A minibinder against a Cohnella phage ABA sandwich domain-containing protein

The starting design is a 93-residue minibinder that lays two helices across strands and loops of its target, a phage ABA sandwich domain-containing protein from Cohnella sp. AR92. All structures and binding effects here are computed, not measured.

Target: MNTNDQPGHELNILVAEKVFGYKVYRGVIGRNTERQDGKLIYLDDYSTTWEGMRLVVEEIERRSFEWAIQGKRATVWNDDEGIDEDVKGESSPHALCLAILAALGALEGQRDETAAN

Starting design: SNETVKAMKDLLKDQLEFSKENGQDFGILLDNIEDGFSMLENQDISDDEREIIKDFKKKIQKLKKEYKEKGEGFVKEGEKAIKDMIKELEELL

Predicted structure:
Amino acid sequence: MNTNDQPGHELNILVAEKVFGYKVYRGVIGRNTERQDGKLIYLDDYSTTWEGMRLVVEEIERRSFEWAIQGKRATVWNDDEGIDEDVKGESSPHALCLAILAALGALEGQRDETAAN
Amino acid sequence: SNETVKAMKDLLKDQLEFSKENGQDFGILLDNIEDGFSMLENQDISDDEREIIKDFKKKIQKLKKEYKEKGEGFVKEGEKAIKDMIKELEELL
Repeated sequence: MNTNDQPGHELNILVAEKVFGYKVYRGVIGRNTERQDGKLIYLDDYSTTWEGMRLVVEEIERRSFEWAIQGKRATVWNDDEGIDEDVKGESSPHALCLAILAALGALEGQRDETAAN
Repeated sequence: SNETVKAMKDLLKDQLEFSKENGQDFGILLDNIEDGFSMLENQDISDDEREIIKDFKKKIQKLKKEYKEKGEGFVKEGEKAIKDMIKELEELL
């Protein structure tokens, strides 16, 4: 719980797995899609660098989420899904990682609820 | 620790599965595995773990040489060699 909420290696793993769907092998990730041809890369630093944050922004937008940053606060939302996550972190990259993880968790909860109805 | 050995095993399994599912060129599969092992070698690992990676990289390099020489006729034999490497890693865990 606290480890997953802290910026750094463990949160980066969680982002790679949950946001991008990558397999993580000790700090190496597999991008097993036809466009990536199974190439392996080092685990990106999503939660502590602007370069890593840019990758998260691109994925947020690919998933049709909106996003905003205000200092150390990040918002990720999708009006059509009724999702609006507003999170404060230790930095902009950190906050955004937490916000997209929260948004994906909320999306899963809504879809489970809809399927049950 | 076994973390690196597990990573090597999982990497081999996932790469072989990806290759089969997508009809990937066997040479590209071997290149990806070798690159992945090199990247694991760059992690903060023990001397024992580093030696294991080096040994398995040599196995992959040998398969690459045989594939270059024999072409597609080697693929079944090469895939079996990868499966045997997975079994060796399983036994180290």

The binder's first helix runs past target Arg26, Tyr25 and Lys23 toward the loop holding Asp37 and Gly38. Its second helix hydrogen-bonds to that loop and sets Met39 against target Val28, Leu40, Ile41 and Tyr42. Each mutant is compared with the parent, the best design so far, and its substitutions carry forward only if it becomes the new parent.

D44S shortens a binder loop residue whose backbone hydrogen-bonds to target Arg26. The mutant scores about level with the parent and is not kept. Serine makes the same bond, which presumably depends little on the side chain.

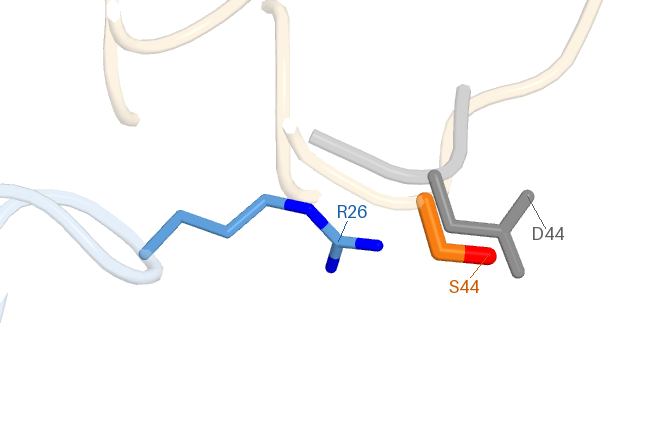
D44S beside target Arg26, with the old side chain gray, the new one orange and the target blue. Here and below, any dashes link polar atoms that lie close in one sampled model; only those that persist from model to model count as bonds in the text.

F18V replaces a first-helix ring resting on target Asn32, Asp37 and Gly38. Predicted binding is essentially unchanged, so the parent stays. Valine touches target Gln36, and new contacts from binder Gln15 and Asn22 may offset the lost ring.

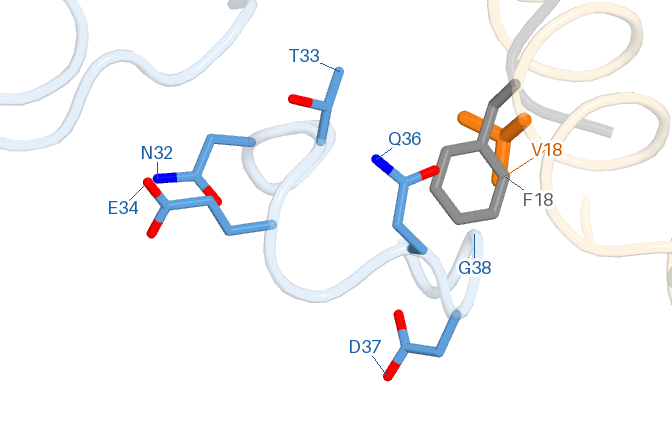
F18V with target Asn32, Gln36, Asp37 and Gly38.

D10V changes a first-helix aspartate lying against target Tyr25. The mutant scores far below the parent and cannot be placed reliably on the target. Valine's poor fit to helices could contribute, but there are no contacts to explain the loss.

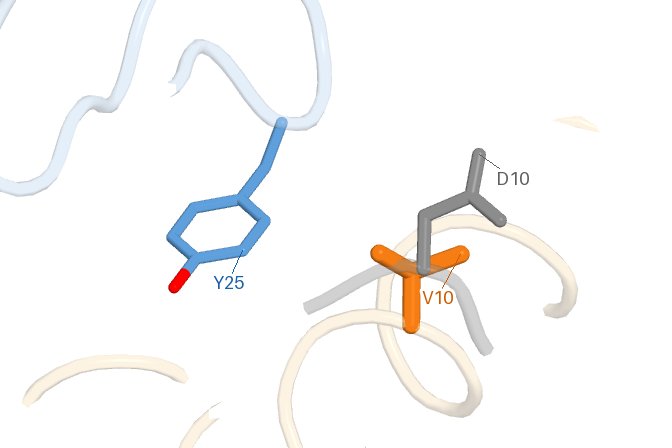
D10V next to target Tyr25.

K6E and L11I alter the first helix, where Lys6 has no lasting target contact and Leu11 touches target Tyr25 and Leu40. The pair outperforms the parent in silico and is carried forward. Isoleucine keeps the same partners, and Glu6 still has none. A better hydrophobic fit or the altered charge could be responsible.

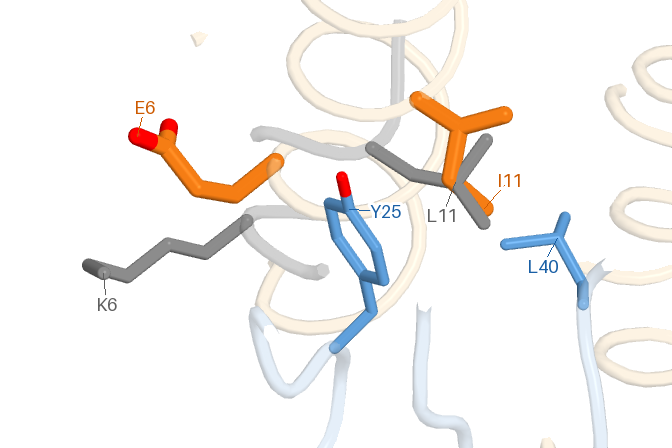
L11I and K6E with target Tyr25 and Leu40.

A7I enlarges a first-helix alanine that grazes target Tyr25 and Arg26, while Q24M replaces a loop glutamine just reaching target Asp37 and Gly38. Predicted binding is much weaker. Ile7 meets target Arg26 and Val28, and Met24 meets Asp37, but binder Thr4 loses its bond to Arg26 and Ile11 leaves Tyr25. Added bulk may displace the helix.

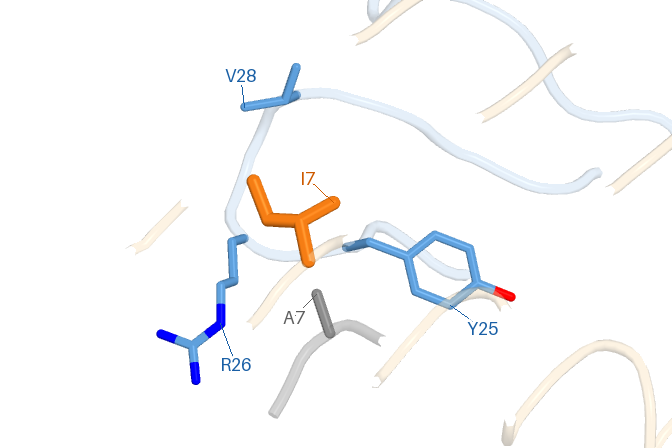
A7I among target Tyr25, Arg26 and Val28.

Q15R replaces a first-helix glutamine bonded to the backbone of target Gly38, and L40E a second-helix leucine resting on target Arg26 and Ile29. Together they are predicted to destabilize the complex greatly. No dependable arrangement emerges, so the cost of burying either new charge is only a possible cause.

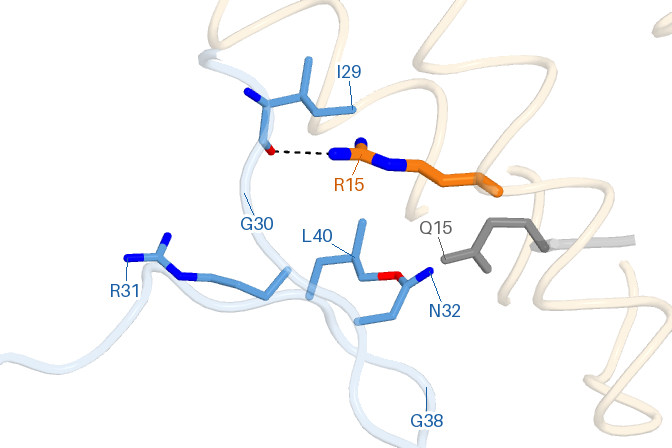
Q15R near target Arg31, Gly38 and Leu40.

I11Y and N22Y put rings on the first helix, where Ile11 contacts target Tyr25 and Leu40 and Asn22 brushes target Gln36. This mutant underperforms badly in silico. The tyrosines lie against those same partners, while binder Gln43 loses target Arg26. The contacts hardly explain so large a drop, though crowding is plausible.

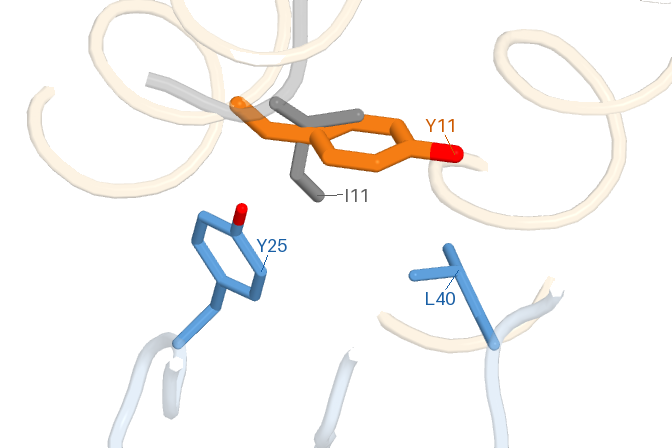
I11Y with target Tyr25 and Leu40.

T4Q and Q15W change first-helix residues that hydrogen-bond to target Arg26 and the Gly38 backbone, respectively. The result scores far below the parent. Tryptophan keeps the backbone bond and spreads over target Tyr25, Arg31, Lys39 and Leu40, but Gln4 merely leans on Arg26, and binder Asn42 and Asp44 lose their hydrogen bonds. Broader packing apparently fails to repay those losses.

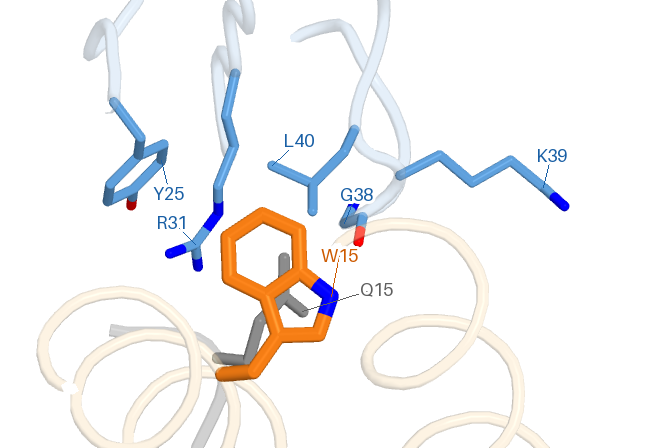
Q15W with target Tyr25, Arg31, Gly38, Lys39 and Leu40.

E3A trims a first-helix glutamate that skims target Arg26, and F18V again removes the ring, now against target Gln36, Asp37 and Gly38. Predicted binding is stronger, making this the parent. Val18 contacts target Arg31, and binder Asn22 bonds to the Gln36 backbone, although binder Gln43 and Asp44 lose Arg26. Since F18V alone was neutral in an earlier parent, the gain may come from E3A or from the combination.

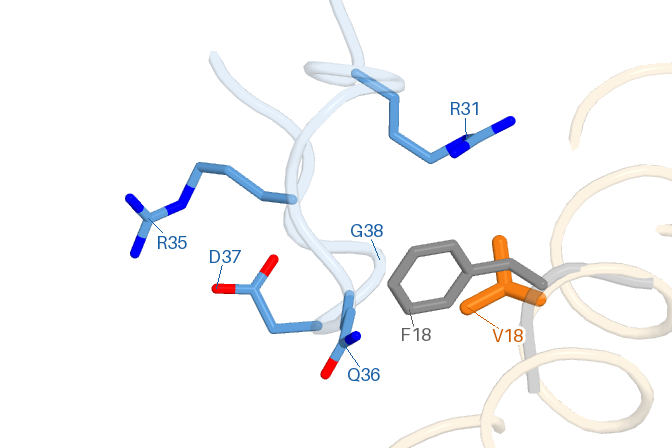
F18V near target Arg31, Gln36, Asp37 and Gly38.

T4W swaps the threonine bonded to target Arg26 for tryptophan. It underperforms the parent in silico. The ring scarcely reaches the arginine, so the likely cost is a hydrogen bond given up for little packing.

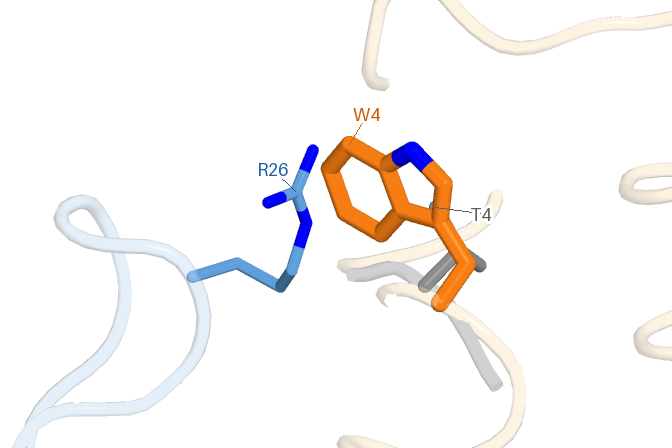
T4W beside target Arg26.

D35N neutralizes a second-helix aspartate with no consistent target contact. The substitution is predicted to stabilize the complex and joins the parent. Asn35 lightly touches target Leu40, and binder Ala7 settles against target Tyr25. A neutral amide may be easier than a charge to hold beside a hydrophobic side chain.

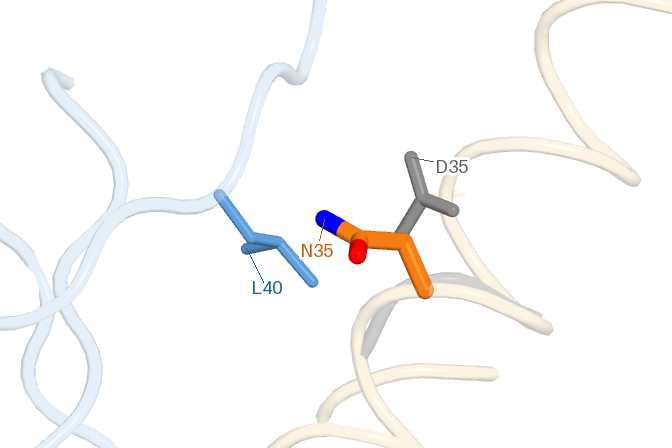
D35N near target Leu40.

Q24R replaces the glutamine now bonded to the backbone of target Asp37, and M39Y the methionine that covers target Ile29, Leu40, Ile41 and Tyr42. The mutant scores far below the parent. Arg24 bonds to the target's Gln36 backbone instead. Tyr39 misses target Leu40, and both it and binder Asn42 lack the earlier hydrogen bonds to Tyr42. A rigid ring may fit this patch less well than flexible methionine, though Q24R could share the blame.

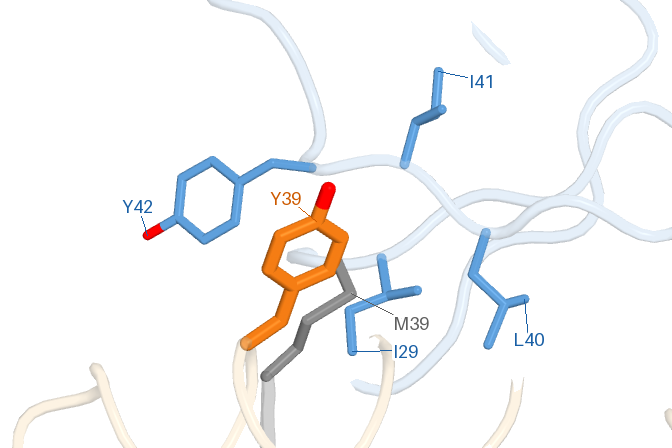
M39Y with target Ile29, Leu40, Ile41 and Tyr42.

I11V shortens the residue against target Tyr25 and Leu40, while N32D changes a second-helix asparagine bonded to the backbone of target Asp37 and Gly38. Predicted binding is weaker. Val11 no longer reaches Leu40, Asp32 loses the backbone bonds, and binder Gln24 loses its own. Either substitution could matter, since valine is smaller and aspartate cannot donate a side-chain hydrogen bond.

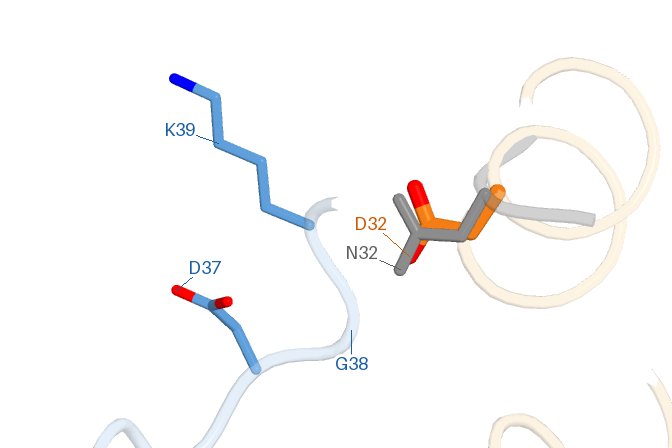
N32D beside target Asp37, Gly38 and Lys39.

A7G removes the methyl group lying on target Tyr25 and Arg26, and N35A removes the amide near target Leu40. In silico, the pair underperforms by a wide margin. Neither new residue holds a target contact, and binder Asn22 loses its bond to target Gln36. Lost packing and a helix loosened by glycine are both plausible causes.

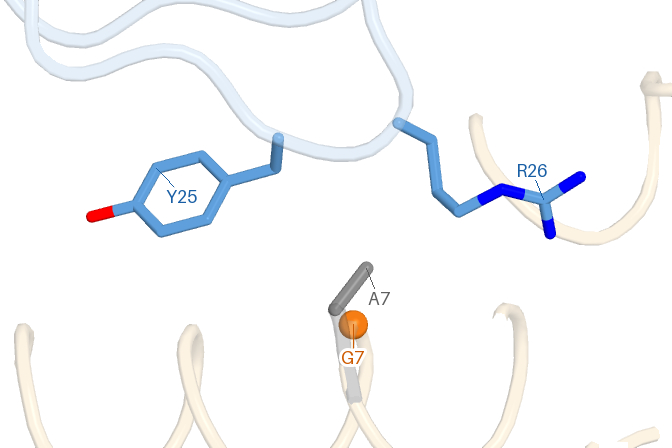
A7G with target Tyr25 and Arg26.

Q15F replaces the glutamine that touches target Gly38 and bonds to its backbone. It scores below the parent. Phenylalanine meets target Arg31 and Leu40, while binder Ile11 loses that leucine and Gln24 loses its bond to target Asp37. The ring cannot replace the amide's hydrogen bond and may compete with Ile11 for space.

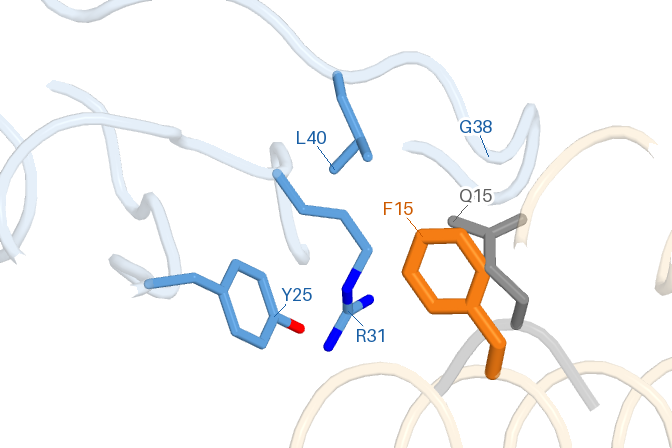
Q15F among target Tyr25, Arg31, Gly38 and Leu40.

D14H changes a first-helix aspartate that forms salt bridges with target Lys23 and Arg31 and hydrogen-bonds to Tyr25. Alongside it, M39H replaces the methionine on the hydrophobic patch. They are predicted to destabilize the complex severely, and the binder's position becomes uncertain. Losing either the negative charge or the nonpolar packing could account for this.

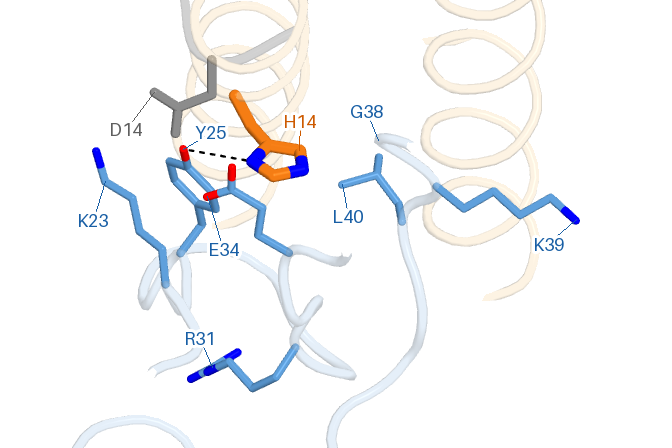
D14H near target Lys23, Tyr25 and Arg31.

I11V again shortens the contact with target Tyr25 and Leu40, now with Q43E in a binder loop touching target Val28. Predicted binding is much weaker. Glu43 retains Val28, but Val11 loses Leu40 and binder Ala7 leaves Tyr25. Both I11V mutants share these losses, suggesting that valine is too short, although neither isolates it.

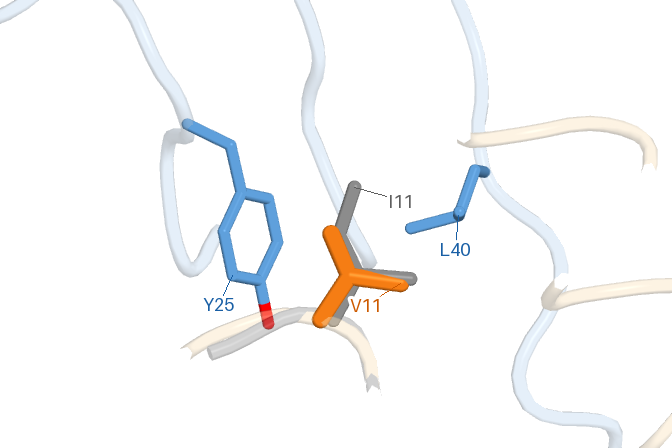
I11V with target Tyr25 and Leu40.

I11L restores the original leucine at the contact with target Tyr25 and Leu40, while M39Q puts an amide where methionine covers the hydrophobic patch. The mutant scores far below the parent, with no trustworthy placement. Because the starting design accommodates leucine, suspicion falls on the polar glutamine, which is not tested alone.

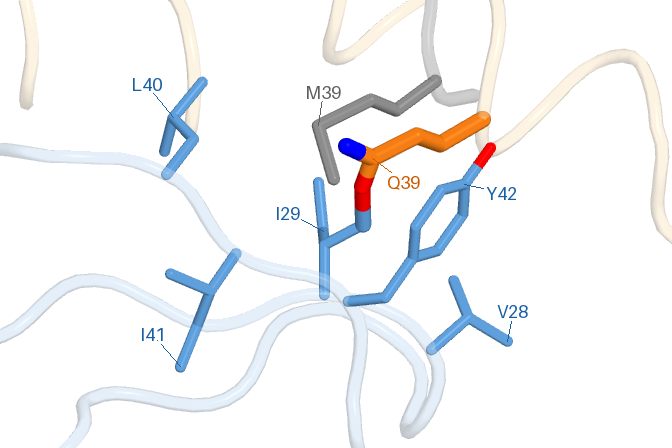
M39Q with target Val28, Ile29, Leu40, Ile41 and Tyr42.

The best design carries E3A, K6E, L11I, F18V and D35N. It scores far above the starting design, and its interface is predicted with confidence.

Final design: SNATVEAMKDILKDQLEVSKENGQDFGILLDNIENGFSMLENQDISDDEREIIKDFKKKIQKLKKEYKEKGEGFVKEGEKAIKDMIKELEELL

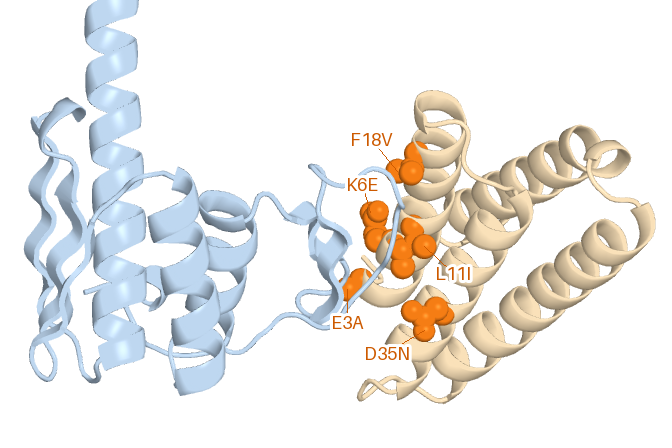
The final complex, with the target pale blue, the binder pale orange and side chains that differ from the start as orange spheres.

Against this target, the predictions favor moderately sized nonpolar contacts: binder Ala7 on target Tyr25 and Arg26, Ile11 on target Tyr25 and Leu40, and flexible Met39 across target Ile29, Leu40, Ile41 and Tyr42, with binder Leu40 alongside. They also favor keeping binder Thr4 bonded to target Arg26, Asp10 on Tyr25, and acidic Asp14 paired with Lys23 and Arg31. Amides at binder positions 15, 22, 24 and 32 suit the target backbone from Gln36 to Gly38, and asparagine is preferred to aspartate at 35.

The predictions argue most directly against tryptophan at binder position 4, valine at 10 and phenylalanine at 15. With less certainty, because the substitutions come in pairs, they discourage resizing positions 7 and 11, putting rings or polar groups at 39, and trading the interface amides for charged side chains.